The starting design is a 65-residue minibinder of three helices, modelled against a bacterial YlxP-like protein. Its first and third helices lie across the target's strands, while the second makes no steady contact.

Target sequence: MSMIVGMCAIELRLHDAHSLKSKRQVLKSIKSRVRNKFNVAIAEVDDQDIWQRAVLGVAVVSTAHDHANGILNKVVNFIESLYLAELLDYQIEFW

Starting binder sequence: STHPEFLQQLMEVVLRILEGKISEETYRKIEEAFYRAMRELPTDPFEEFIRRLRELIEEAKREAA

The predicted pose of the binder on its target:
Amino acid sequence: MSMIVGMCAIELRLHDAHSLKSKRQVLKSIKSRVRNKFNVAIAEVDDQDIWQRAVLGVAVVSTAHDHANGILNKVVNFIESLYLAELLDYQIEFW
Amino acid sequence: STHPEFLQQLMEVVLRILEGKISEETYRKIEEAFYRAMRELPTDPFEEFIRRLRELIEEAKREAA
């Protein structure tokens, strides 16, 4: 059986986060919207102590590399299109 | 806290894809490996979290083979 995990680390800047509470609200909205639209795992994985920064981890499971890659790129584009945070960088790898 | 949530979501997706495609014994082994990781995976830096998660996934793939 062939199973591929695509993993994406997404670096964001949260220009309007002035407290831990406001950061949590923005990230909760992003995560909820992504999960509602895509069958992926998503969570904050780094920079928890920095209000204006976040790193989201996104993972997808598929039997096809191109499908996994396509989904991850759509997730990145979707997050950027929400205009809730600035996309700084992202990196994709497959396992 | 966020690491257990991520593993829970990943487990749900992996098991959904594999349901009906692997034996019940293999399914349980993968499920148990995910539950063990949720108890044992450190909350340390992102790179260490990713390394350990990758090891878990590679082990699950071997069990499903």

On binder helix 1, F6 sits among the target's M7, A41, I42, A43, G57, V58 and A59, and V13, V14 and I17 gather around target V61. On binder helix 3, I50, L53, R54 and I57 surround target W95. All structures and effects described here come from computation, and none has been confirmed by experiment. Each variant is built on and compared with the working design, the best one up to that point.

The swap E5H is predicted to weaken binding. Binder E5, on helix 1, lies just within reach of the target's K31 and R35, and with histidine there the binder cannot be placed reliably. Losing a negative charge beside these basic residues is a plausible cause, and E5 stays.

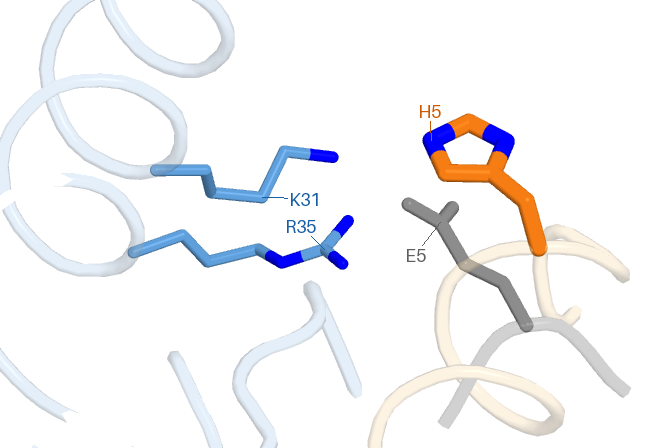
Binder swap E5H is overlaid on the earlier pose near target K31 and R35, with the old side chain in gray, the new one in orange and target residues in blue. These views use one predicted model apiece and draw its polar contacts as dashes; the description keeps to bonds found in a majority of the models.

T2H/K61I leaves computed binding about where it was. Binder T2 rests against target E44 and hydrogen bonds to its backbone, whereas histidine finds no lasting partner. On helix 3, K61 bonds to the backbone of target M3 and W95, which an isoleucine side chain cannot do, and I61 meets target M1 instead. The binder shifts, and its R54 trades a salt bridge with target E93 for a bond to the W95 backbone. Gains may offset losses, and neither swap is kept.

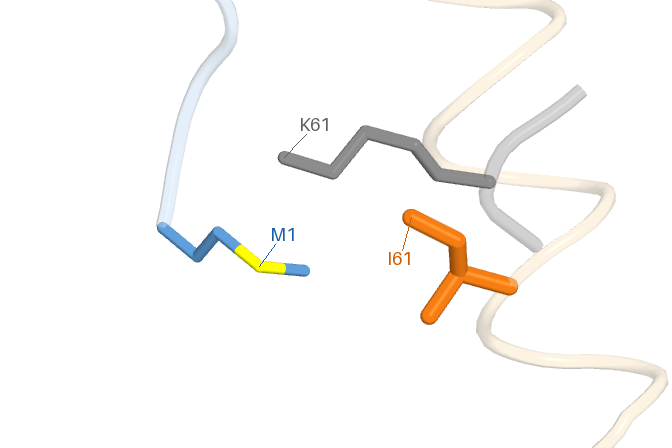
Binder swap K61I is shown beside target M1, with the old binder superimposed on the new pose.

I57L is predicted to destabilize the complex. Binder I57 fits against target V5 and W95 from helix 3, but the leucine variant has no dependable placement. Because the two side chains are equal in size and both hydrophobic, the position of the branch probably matters here. Isoleucine remains.

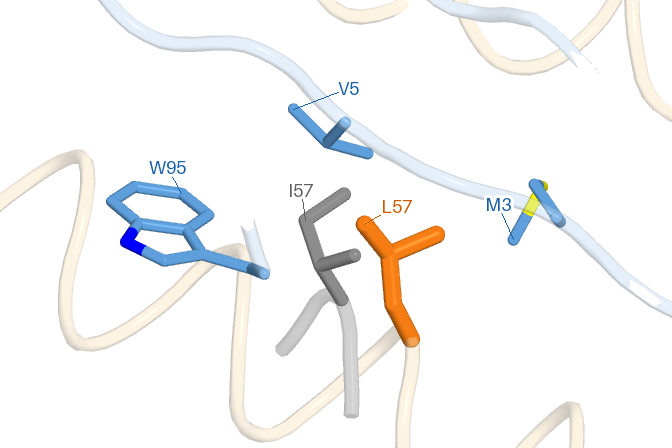
Binder swap I57L is overlaid on the earlier pose with target M3, V5 and W95.

With F6V/R16N, computed binding goes down. Binder F6 covers a broad, largely nonpolar patch, where the target's alanines and G57 leave room for a ring, while binder R16 only grazes target N39. The variant's position on the target is uncertain. Valine is probably too short to fill the patch, although the effects of these helix 1 swaps cannot be separated. Both are dropped.

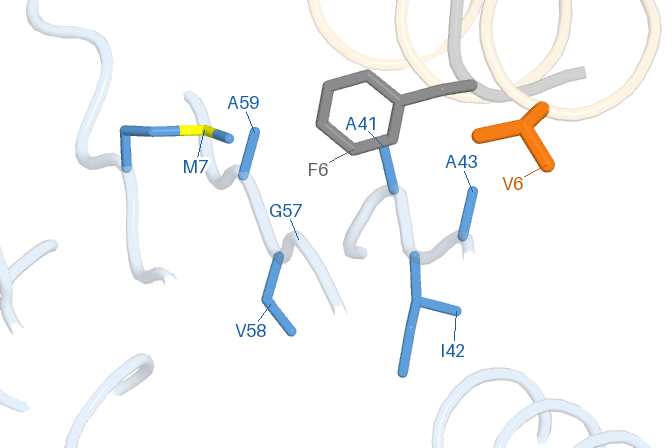
Binder swap F6V is overlaid on the earlier pose among target M7, A41, I42, A43, G57, V58 and A59.

I17H is predicted to strengthen binding greatly. Isoleucine at this helix 1 position touches only target V61. Histidine keeps that contact, reaches the target's M3, S62 and T63, and hydrogen bonds to the backbone of target S2. A flat ring with polar nitrogens seems well matched to this border of strand and loops, where nonpolar side chains mix with polar groups. Although binder V14 leaves target V61 and binder R54 loses its salt bridge with target E93, the variant becomes the working design.

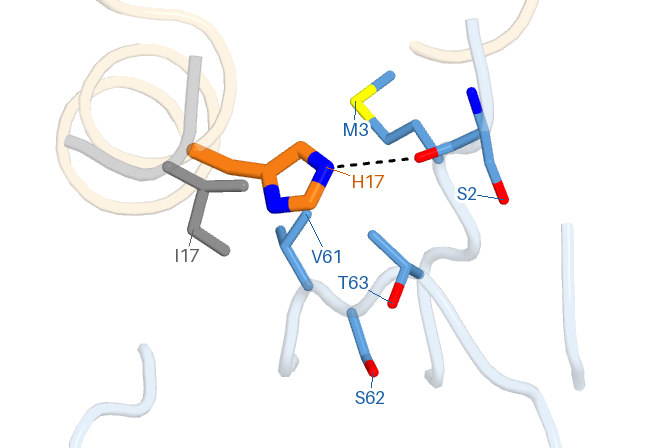
Binder swap I17H is shown with target S2, M3, V61, S62 and T63.

The swap T2G is predicted to be advantageous. At the start of helix 1, threonine leans on target E44 and bonds to its backbone, while glycine pairs with E44 backbone to backbone. Having no side chain may let the main chain settle more easily against this strand. Binder H17 loses touch with target T63, and G2 is carried forward.

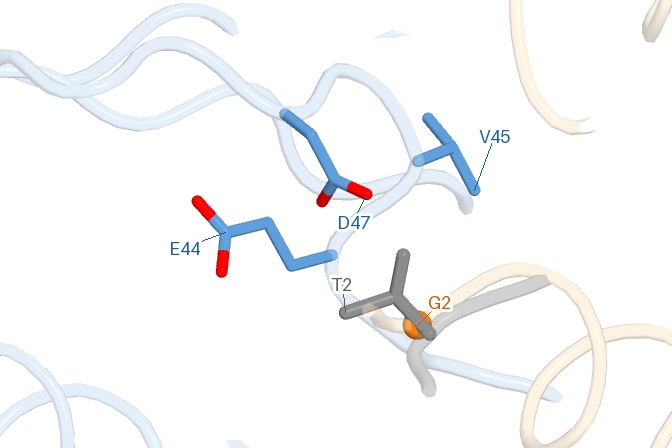
Binder swap T2G is shown alongside target E44, V45 and D47.

Computed binding goes up with R16Q/P42A. In the working design, binder R16 lies against target N39 and hydrogen bonds to it, and the shorter, neutral glutamine preserves the bond. Binder position 42, on helix 2, has no steady target contact as either proline or alanine. Elsewhere, binder Q9 and H17 gain contact with target R35 and T63 respectively, while binder E5 loses a salt bridge to R35. Less positive charge near R35 could help, as could alanine's preference for helices, but neither swap is tested alone. Both are kept.

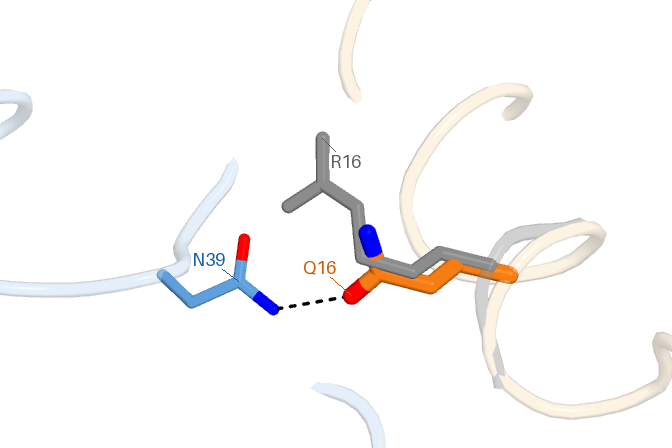
Binder swap R16Q is shown next to target N39.

Y27R/L41M is predicted to stabilize the complex. Both positions belong to binder helix 2, and neither engages the target consistently before or after, so the contacts do not explain the gain. An effect on the binder's own fold is possible. The pair joins the working design.

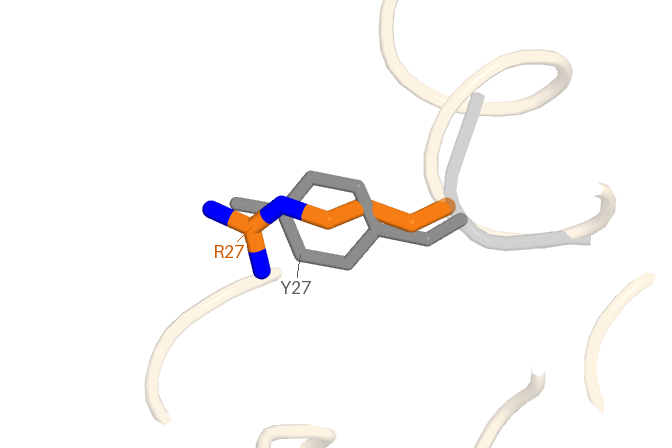
Binder swap Y27R is shown with no target residue near enough to draw.

Q9Y/F46Y is predicted to be tolerated, with no clear gain. On helix 1, Y9 keeps glutamine's contact with target A41 and gives up its bond to the target I42 backbone, instead touching and hydrogen bonding to target R35. On helix 3, Y46 still meets target V45 and D46 but lacks phenylalanine's contact with target A9. These may be roughly even trades, and the binder retains Q9 and F46.

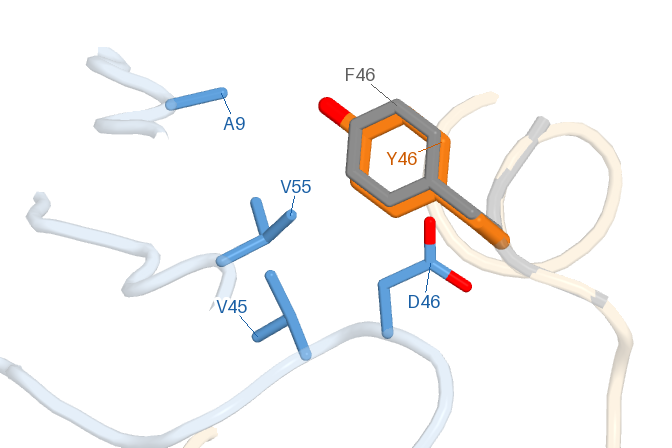
Binder swap F46Y is shown with target A9, V45, D46 and V55.

Q9E makes little difference to computed binding. Glutamate, close to glutamine in shape, preserves the contact with target A41 and the bond to the target I42 backbone, and adds a salt bridge with target R35. Surface salt bridges often yield little because water already solvates both charges, which may be the case here. The swap is not adopted.

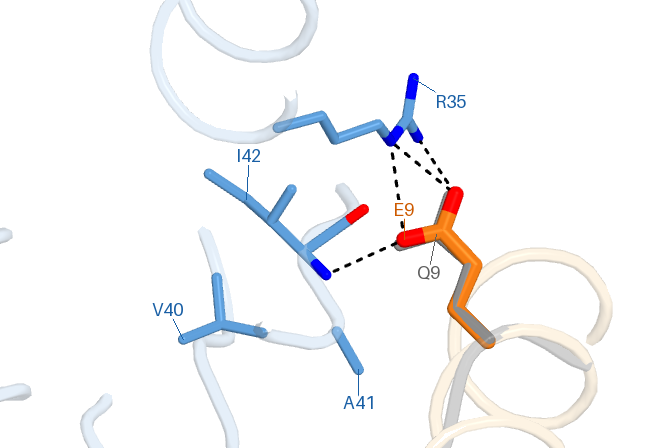
Binder swap Q9E is shown with target R35, V40, A41 and I42.

E5K is predicted to be severely damaging. In the working design, binder E5 forms a salt bridge with target K31 and rests on target A43. Lysine reverses the charge, and no reliable binding arrangement emerges. Taken with E5H, this suggests that the site favors an acid, with lysine adding repulsion to the loss of attraction. Glutamate is retained.

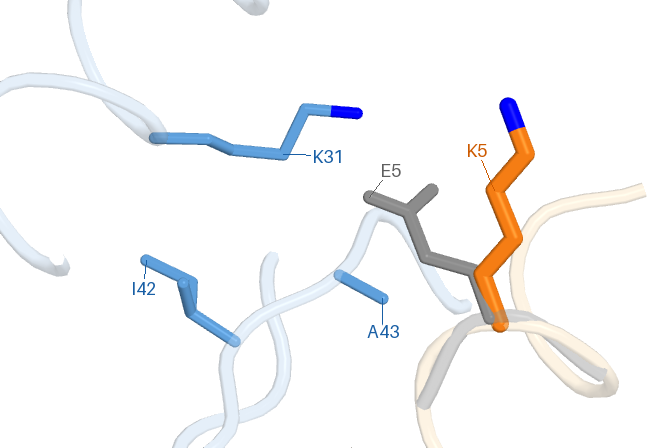
Binder swap E5K is shown near target K31, I42 and A43.

The swap I57V is predicted to be neutral. Valine touches target V5 and W95 as isoleucine does, and binder E12 picks up a salt bridge with target R35. Valine and isoleucine both branch at the beta carbon, unlike leucine, so that shape may count for more than size, though leucine was tried in an earlier background. The working design keeps I57.

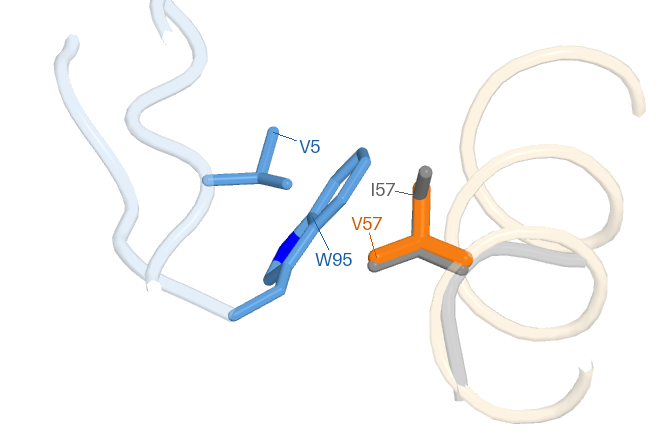
Binder swap I57V is shown against target V5 and W95.

With V14W/L53M, computed binding goes down sharply. Binder V14, on helix 1, touches target M3, and tryptophan extends to target V5 and V61 as well. Nearby, however, binder H17 loses its bond to the target S2 backbone and its contacts with S62 and T63, bonding to the V61 backbone instead. On helix 3, M53 fails to keep leucine's hold on target W95. The bulky tryptophan may displace H17, the lost leucine contact may be costly, or both. The pair is set aside.

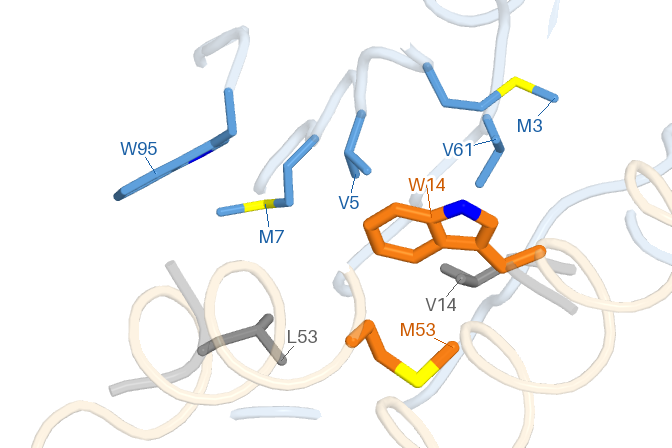
Binder swaps V14W/L53M are shown with target M3, V5, M7, V61 and W95.

S1Q/L10Y is predicted to weaken binding substantially. Binder S1 bonds through its backbone to target D47, and L10, on helix 1, lightly brushes target A41, A59 and V61. The variant cannot be positioned with confidence. Since glutamine could offer the same backbone bond, crowding by tyrosine is the likelier cause, though this is not isolated. A light contact need not mean there is spare room. Neither swap is retained.

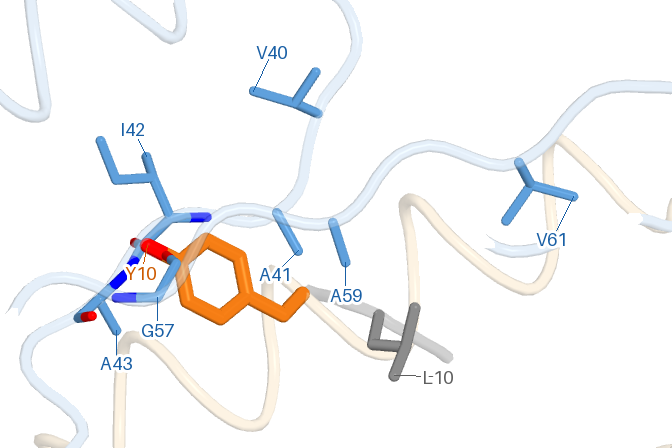
Binder swap L10Y is overlaid on the earlier pose with target V40, A41, I42, A43, G57, A59 and V61.

E12N/L18A is predicted to be tolerated, leaving binding much the same. Binder position 12 has no regular target partner in either form. Farther along helix 1, L18 touches target M3, whereas alanine meets target M1, as binder H17 now does too. The target's N-terminal loop may be flexible enough to accommodate the smaller side chain. The working design is unchanged.

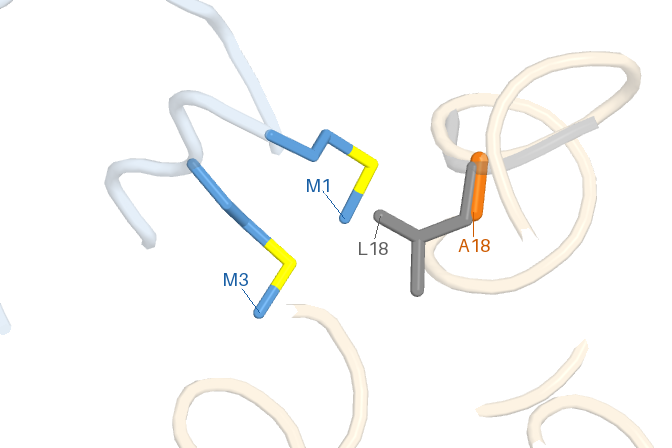
Binder swap L18A is shown beside target M1 and M3.

Computed binding holds roughly steady with S1M/E63L. At the binder's N terminus, methionine lies against target D47 in place of serine's backbone hydrogen bond, perhaps an even exchange. Binder position 63, on helix 3, makes no lasting target contact either way. These swaps are not carried forward.

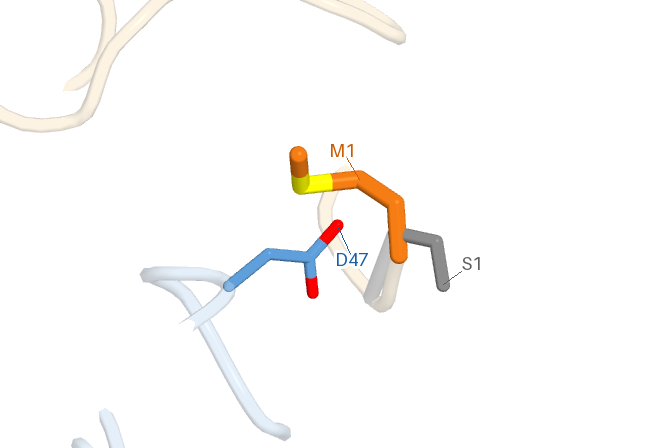
Binder swap S1M is shown next to target D47.

The best design overall carries T2G/R16Q/I17H/Y27R/L41M/P42A. It is predicted to bind far better than the starting design, and its interface is modelled with confidence.

Final binder sequence: SGHPEFLQQLMEVVLQHLEGKISEETRRKIEEAFYRAMREMATDPFEEFIRRLRELIEEAKREAA

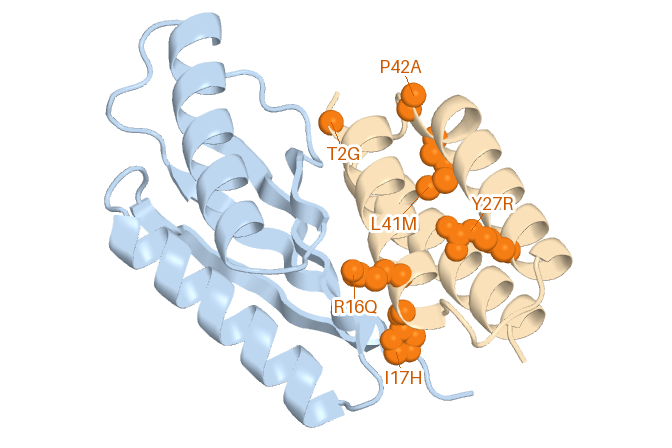
The whole final complex is shown with the target in pale blue, the binder in pale orange and the side chains that differ from the start as orange spheres.

Against this target, the predictions favor a nonpolar center edged with hydrogen bonds. On binder helix 1, that means phenylalanine at position 6 over the patch around target A43 and G57, an acid at 5 near target K31 and R35, and glycine at 2 beside the target E44 backbone. Histidine at 17, bonding to the target S2 backbone, gives the largest predicted gain. Glutamine at 16 and the helix 2 changes are supported only as parts of paired swaps.

On binder helix 3, the favored design places an aromatic residue at 46 against target V45 and surrounds target W95 with I50, L53 and a beta-branched residue at 57. The predictions argue against histidine or lysine at binder position 5 and leucine at 57. Less directly, because the swaps came in pairs, they also discourage shrinking F6, putting methionine at 53, or placing large aromatic side chains at 10 or 14.